Designing a nanobody against a Pseudomonas addiction module antidote protein

Target, an addiction module antidote protein from an unclassified Pseudomonas (possibly one domain of it): MKVKEEFKPYDVLDYLDTPEDMAGYLDACLKEDQGDGVLVLKALGNIARAHGMTQISQDMGMDMDSLSKALSNEGNPDLETIMKVIKALGLKLHATT

Starting nanobody, numbered sequentially like the target: QVQLVESGGGLVQAGGSLRLSCAASGNTGILNVMGWYRQTPGSQRELVATIKSRGNTFAGNTNYVDSVKGRFTISGDNAKNTVYLQMSSLKPEDTAVYYCNLLGFSLEDLLGTPYWGQGTQVTVSS

Predicted structure:
Amino acid sequence: MKVKEEFKPYDVLDYLDTPEDMAGYLDACLKEDQGDGVLVLKALGNIARAHGMTQISQDMGMDMDSLSKALSNEGNPDLETIMKVIKALGLKLHATT
Amino acid sequence: QVQLVESGGGLVQAGGSLRLSCAASGNTGILNVMGWYRQTPGSQRELVATIKSRGNTFAGNTNYVDSVKGRFTISGDNAKNTVYLQMSSLKPEDTAVYYCNLLGFSLEDLLGTPYWGQGTQVTVSS
């Protein structure tokens, strides 16, 4: 009998299944980032890979290889790229004190 | 070093109700999923229900195995860092050890670390 592992409720990426999950994850990473953007970049990469690199590439007019490199751990995207990714994911930033 | 303490199990007649509680302590992290699994002798643990938590706030995104839909409800108490399983219309086939589970997710890679409670026995007599 082949039964999927029923005591493991989801793939790790299944945590990011709603826009609210994406927003909450990004918000947590913004709060915990040390100020160098490393955690924020990792968050954007994880969200993008879970929710469609192809759609983001099309929305931004950036080819898949360039987008993947920009959102990799070794990437250093400029602010414009970061803001466009956030917008393409359907997310909005809100500042608080 | 998350600790999970279950309570609320016991013996109940078919058609009855029980409420299980699972209190989490220690560093549960910002992103986690809590849930209930159950196990009978000779079988592997079966998912019963899950609920997502974010910053100690239960988001209400819940999931249930088909056999308990409409009879069991999972919920969370943000202030107590506690998850409940309200079980109604209990059947003898619900008899099992019920385990609380927490998956704590790393912000950097969303890899989950599992923690388990010691289990609480639920016995439903006919």

Every structure and binding change here is a computed prediction, not a measurement.

1. What happens with isoleucine in place of the binder's Leu31, methionine in place of Glu108, and glycines in place of Asp109 and Leu111? Result: Predicted binding is greatly reduced relative to the starting design, which remains the incumbent, or best so far. Leu31 in CDR1 rests against target Tyr15 and Tyr25, and Glu108 in CDR3 forms a salt bridge with target Lys42. Methionine lacks that charge and glycines may loosen the loop, but the variant has no reliable placement to reveal the cause.

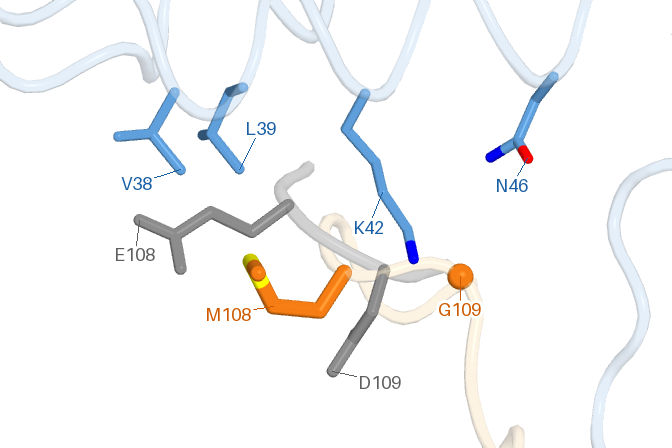
Methionine at 108 and glycine at 109 near target Leu39, Lys42 and Asn46, with old side chains gray, new ones orange and target residues blue. Each close-up shows one of several predicted models, with close polar atoms joined by dashes; the text follows the consensus of the predictions, so the two can differ.

2. How do valines in place of Thr50 and Leu103 fare? Result: Predicted binding is essentially unchanged, and the incumbent stays. Position 50 in CDR2 has no lasting target contact either way. Position 103 in CDR3 trades target Pro9 for Tyr10, while binder Leu110 trades target Leu16 for Asn46, and these exchanges appear to balance.

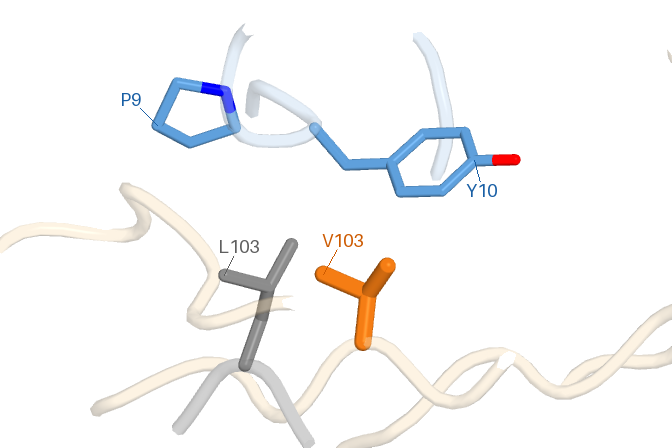
Valine in place of Leu103, with target Pro9 and Tyr10.

3. What does tryptophan in place of Phe105 do? Result: The modelled interaction gets much weaker. This CDR3 phenylalanine lies against target Val12 and Tyr15, a nonpolar surface suited to its ring. Tryptophan may be too large there, though the variant's binding position is uncertain.

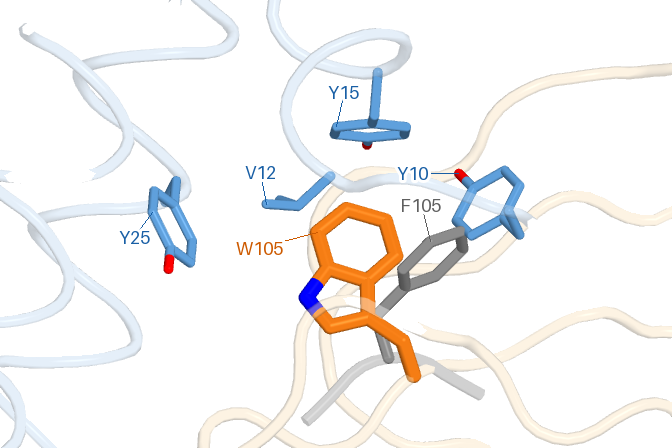
Tryptophan in place of Phe105, with target Tyr10, Val12, Tyr15 and Tyr25.

4. What if tryptophan in place of Phe105 comes with isoleucine in place of Asn32 and phenylalanines in place of Val33 and Leu110? Result: This is a far poorer predicted binder. In the incumbent, Val33 touches target Tyr15, and Leu110 touches target Leu16 and Tyr25. Larger rings could crowd this patch, but no dependable complex emerges, and Trp105 alone already costs heavily.

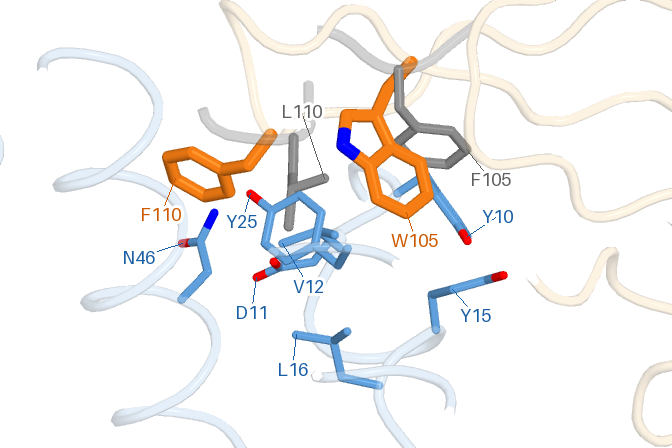
Phenylalanine at 110 and tryptophan at 105, with target Val12, Tyr15, Leu16 and Tyr25.

5. How about arginine in place of Ser53, lysine in place of Arg54, and tyrosines in place of Leu107 and Glu108? Result: The modelled interface deteriorates sharply, leaving no trustworthy arrangement. The mutations disturb both CDR2, where Arg54 pairs with target Asp21, and CDR3, where Leu107 nestles among target Tyr25, Cys29, Glu32 and Leu39. Their effects cannot be separated.

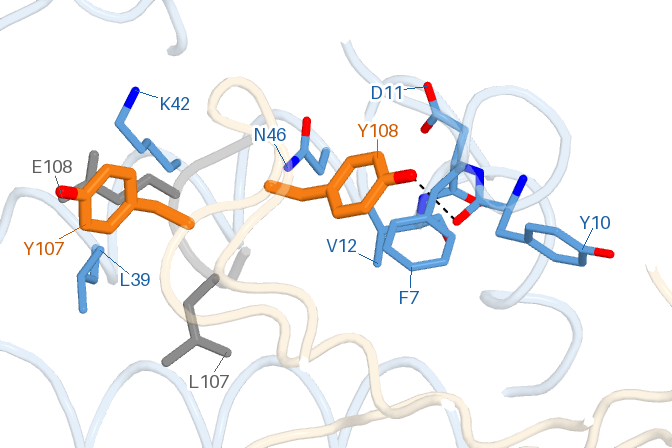
Tyrosines at 107 and 108, with target residues including Leu39, Lys42 and Asn46.

6. What follows from methionine in place of Ser53 and valine in place of Leu110? Result: Predicted binding falls steeply, and the variant cannot be placed reliably. Ser53 hydrogen-bonds to target Tyr15 through its backbone, which a bulkier side chain might displace. Valine may also fall short of target Leu16 and Tyr25, which Leu110 reaches.

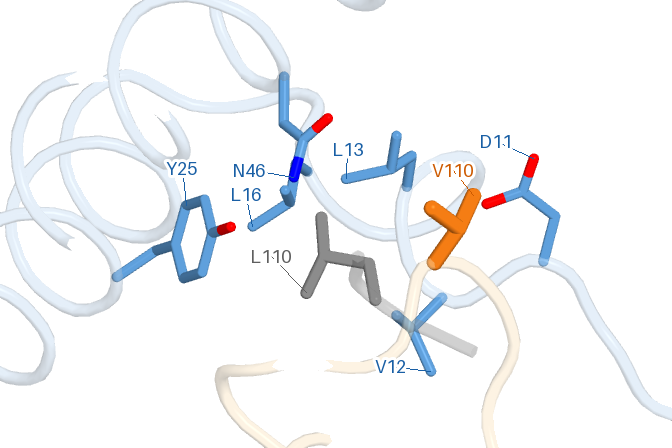
Valine in place of Leu110, with target Val12, Leu16 and Tyr25.

7. What is the effect of aspartate in place of Asn32? Result: The modelled interaction becomes far weaker, with no settled binding position. Asn32 in CDR1 only grazes target Tyr15, so its contacts do not explain the loss. The new negative charge might unsettle the loop or be repelled by this acidic target.

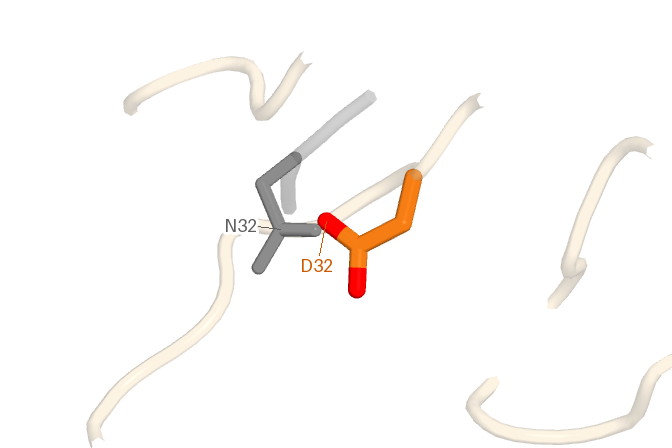
Aspartate in place of Asn32, with no target residue close enough to be drawn.

8. How does phenylalanine in place of Leu31 compare? Result: It makes a poorer predicted binder. Leucine fits against target Tyr15 and Tyr25, and a rigid ring may suit that space less well despite being equally nonpolar. The variant's placement is too uncertain to confirm this.

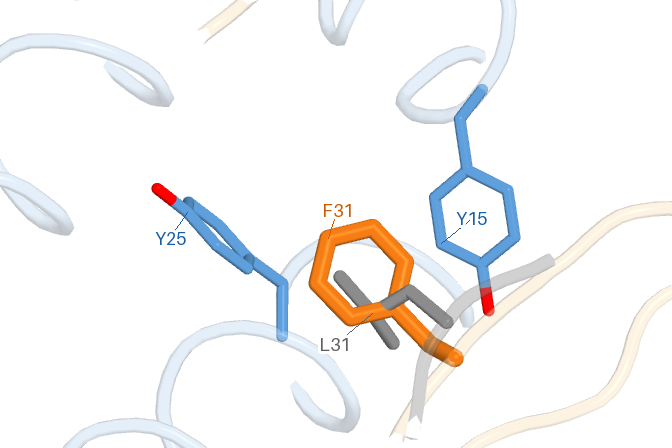
Phenylalanine in place of Leu31, with target Tyr15 and Tyr25.

9. And aspartate in place of Leu31, with tyrosine in place of Lys52? Result: Predicted binding drops a long way, and no credible complex is found. Lys52 in CDR2 forms salt bridges with target Asp17 and Asp21 and hydrogen-bonds to the target backbone at Asp14 and Tyr15. Tyrosine removes that positive charge, while aspartate puts a negative one at a nonpolar contact. Either could be costly.

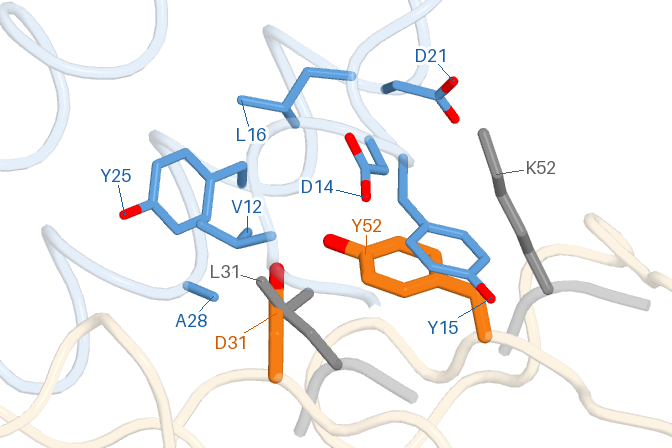
Tyrosine at 52 and aspartate at 31, with target Asp14, Tyr15, Asp21 and Tyr25.

10. What comes of glutamine in place of Leu31, glutamate in place of Thr50, tyrosine in place of Leu107 and alanine in place of Gly112? Result: The modelled interface deteriorates badly, and the variant's position is unresolved. Both leucines lean on target Tyr25, so more polar replacements may spoil that packing. Thr50 and Gly112 make no persistent target contact, although mutating them could alter the loops.

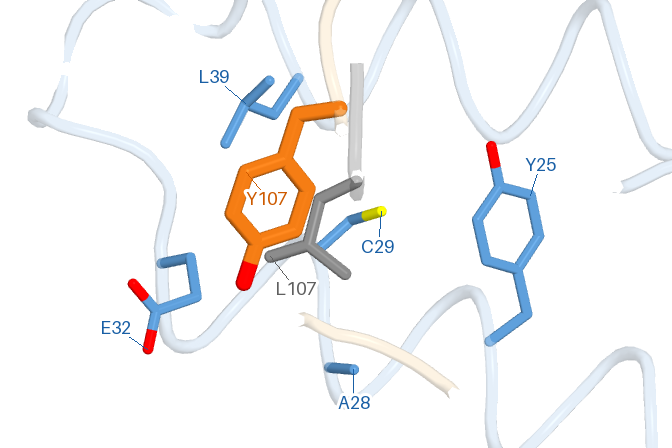
Tyrosine in place of Leu107, with target Tyr25, Cys29, Glu32 and Leu39.

11. What happens with valine in place of Ile30, phenylalanine in place of Arg54, threonine in place of Leu110 and aspartate in place of Pro114? Result: Predicted binding is improved, and all four mutations enter the new incumbent. The nanobody shifts on the target. Position 30 moves from target Glu32 to Tyr25 and Cys29. Phe54 gives up the salt bridge to target Asp21 and lies across Asp21, Gly24 and Tyr25, where glycine's lack of a side chain plausibly leaves room for a ring. Thr110 and Gly112 make backbone-to-backbone hydrogen bonds with target Val12 and Tyr10 respectively, and Asp114 reaches Tyr10 too. These gains seem to outweigh the lost backbone hydrogen bonds of binder Ser53 and Leu107, but no single mutation can take the credit.

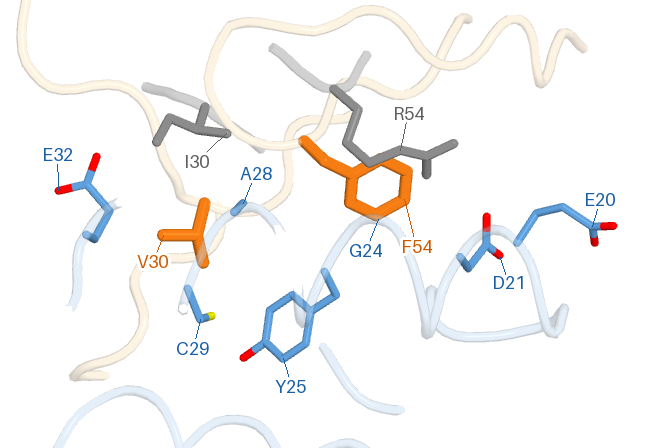
Phenylalanine at 54 and valine at 30, with target Asp21, Gly24, Tyr25 and Cys29.

12. How do leucine in place of Phe54 and alanine in place of Gly112 fare? Result: The modelled interaction gets much weaker. Leucine touches the same target residues as the ring did, but Ala112 merely rests against target Tyr10 without the hydrogen bond. The nanobody moves, and Thr110 loses its hold on target Val12. Broken backbone pairing is a plausible cause, though the smaller side chain at 54 may contribute.

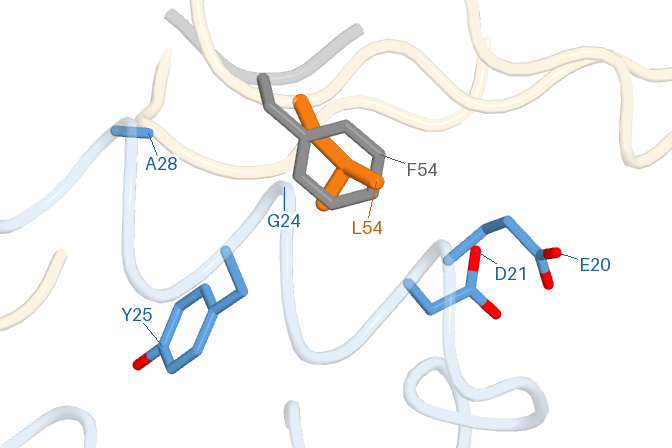
Leucine in place of Phe54, with target Asp21, Gly24 and Tyr25.

13. What about tyrosines in place of Phe54 and Asp114, tryptophan in place of Leu103 and leucine in place of Thr110? Result: This variant is a much poorer predicted binder, with no reliable docking position. Every side chain grows, including three along target Tyr10, Val12 and Tyr15. Crowding there could prevent the close approach that backbone pairing needs.

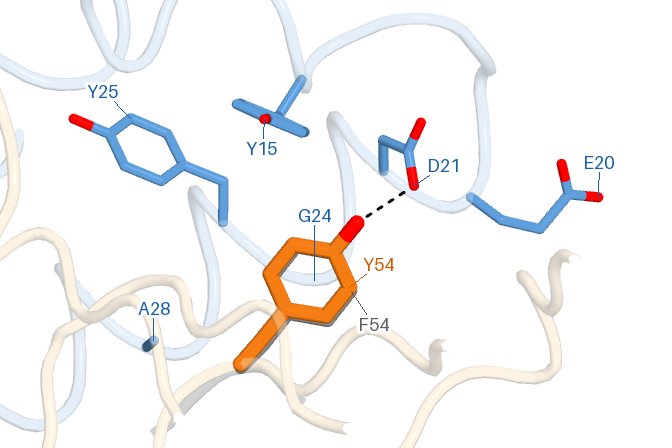
Tyrosine in place of Phe54, with target Asp21, Gly24 and Tyr25.

14. What does tyrosine in place of Glu108 do alone? Result: Predicted binding stays about level, so the mutation is not kept. The salt bridge to target Lys42 gives way to a ring contact with target Leu39, and binder Asp114 picks up target Lys4. The salt bridge thus appears replaceable.

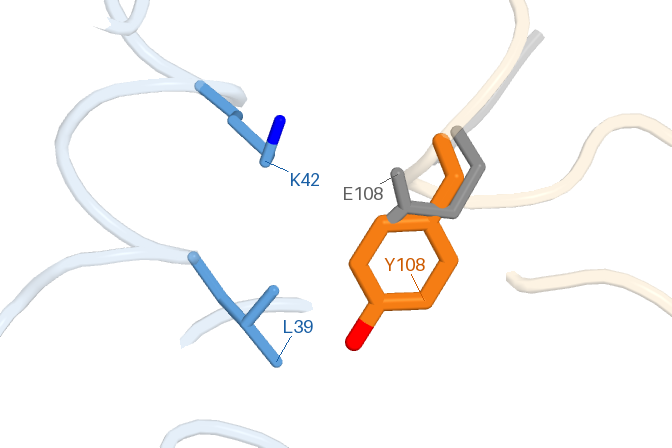
Tyrosine in place of Glu108, with target Leu39 and Lys42.

15. What if aspartate stands in place of Phe105, leucine in place of Glu108, histidine in place of Leu111 and glycine in place of Asp114? Result: The modelled interface deteriorates. Phe105 spans target Tyr10, Asp11, Val12 and Tyr15, whereas aspartate keeps only Tyr10. Leu108 and His111 scarcely reach the target, and Gly114 loses contact. The nanobody shifts, and new contacts from CDR1 apparently fail to offset the thinner CDR3 packing.

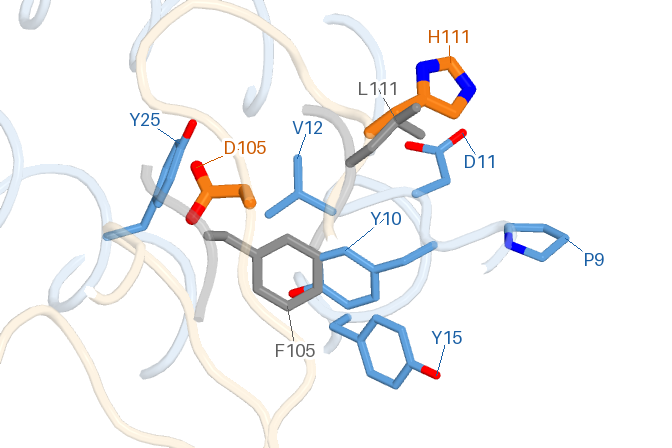
Aspartate at 105 and histidine at 111, with target Pro9, Tyr10, Val12 and Tyr15.

16. How does proline in place of Leu107 compare? Result: The modelled interaction gets stronger, and this variant becomes the incumbent. Proline keeps the contact with target Leu39 and drops Cys29, while binder Val30 gains target Ala28. That modest exchange hardly explains the gain by itself; proline may stiffen CDR3 in a shape that suits the target.

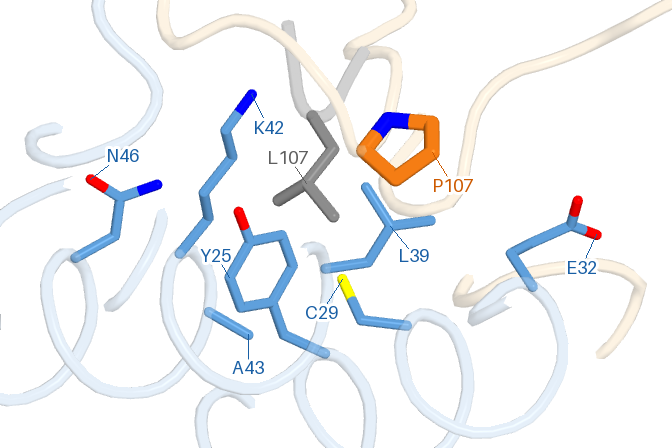
Proline in place of Leu107, with target Tyr25, Cys29, Leu39 and Lys42.

17. What is the effect of valine in place of Phe105? Result: Predicted binding is greatly reduced. Valine retains target Tyr10 but loses Asp11, Val12 and Tyr15, and framework contacts with the target's N-terminus also disappear. Since tryptophan also fares badly alone, the site seems to require both phenylalanine's reach and its shape.

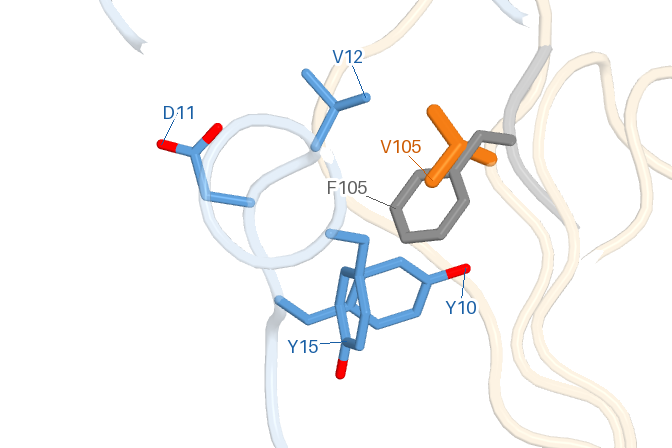
Valine in place of Phe105, with target Tyr10, Asp11, Val12 and Tyr15.

18. What follows from histidine in place of Phe54 and methionine in place of Gly112? Result: The modelled interface deteriorates severely, with no convincing placement. Histidine brings a more polar ring to target Gly24 and Tyr25, and methionine adds bulk where the backbone meets target Tyr10. Every variant replacing Gly112 fares poorly, but each carries other mutations too.

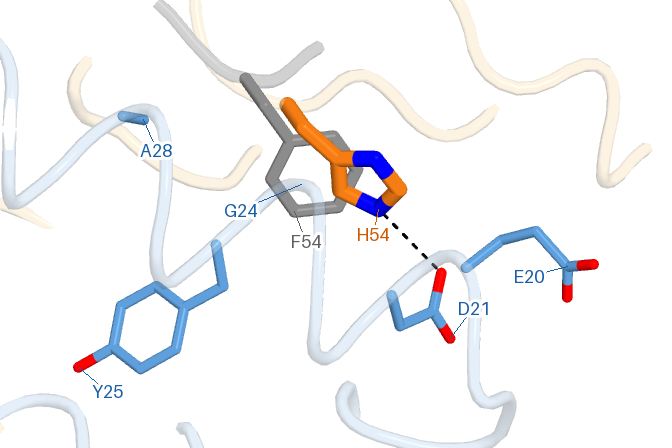
Histidine in place of Phe54, with target Asp21, Gly24 and Tyr25.

19. What happens with tryptophan in place of Asn101 and tyrosine in place of Glu108? Result: This is a better predicted binder, and both mutations are kept. Position 101, at the base of CDR3, exchanges a hydrogen bond to target Lys4 for ring packing against target Tyr10. Tyr108 settles against target Leu39, which Glu108 by now only brushes. Framework contacts with the target's N-terminus vanish, suggesting they are dispensable. Tyr108 alone was neutral earlier, which points toward Trp101, but that comparison predates Pro107 and does not settle the credit.

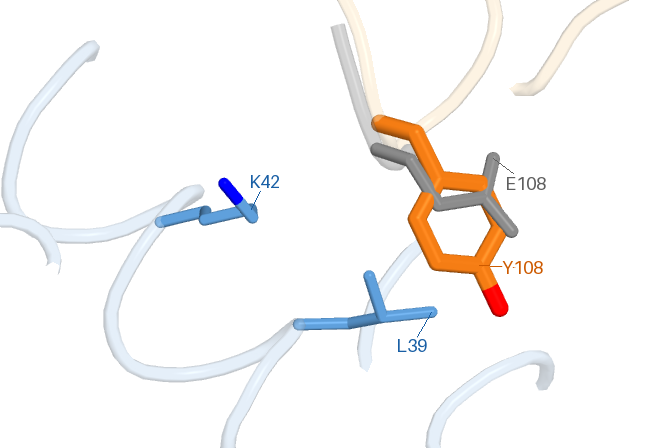
Tyrosine in place of Glu108, with target Leu39 and Lys42.

The best design overall is variant 19, a far better predicted binder than the start, with a confidently modelled interface. It carries Val30, Phe54, Trp101, Pro107, Tyr108, Thr110 and Asp114.

Final sequence: QVQLVESGGGLVQAGGSLRLSCAASGNTGVLNVMGWYRQTPGSQRELVATIKSFGNTFAGNTNYVDSVKGRFTISGDNAKNTVYLQMSSLKPEDTAVYYCWLLGFSPYDTLGTDYWGQGTQVTVSS

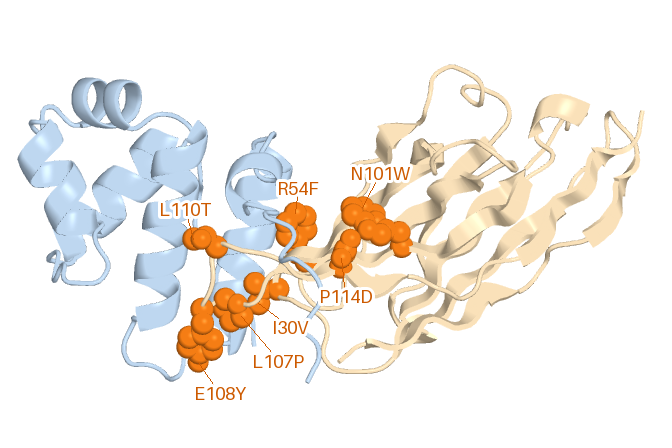
The whole final complex, with the target pale blue, the binder pale orange and the side chains that differ from the start as orange spheres.

The predictions favor a binder that covers the target's Tyr10, Tyr15 and Tyr25 with well-fitted nonpolar side chains. Phe105 has the clearest support, flanked by Trp101 and Leu103. In CDR1, the compact Val30, Leu31 and Val33 cover target Tyr15, Tyr25, Ala28 and Cys29. Phe54 supplies a flat ring over target Gly24, while Pro107 and Tyr108 meet target Leu39.

The favored polar contacts are a positive Lys52 beside target Asp17 and Asp21, hydrogen bonds from Asn61 to target Asp21 and from Asp114 to target Tyr10, and backbone pairing of Thr110 and Gly112 with target Val12 and Tyr10. Salt bridges from binder positions 54 and 108 appear optional.

Single mutations argue against tryptophan or valine at 105, phenylalanine at 31 and aspartate at 32. Less certainly, because the evidence comes from combined mutations, the predictions also disfavor removing the charge at 52, replacing the phenylalanine at 54 or adding any side chain at 112.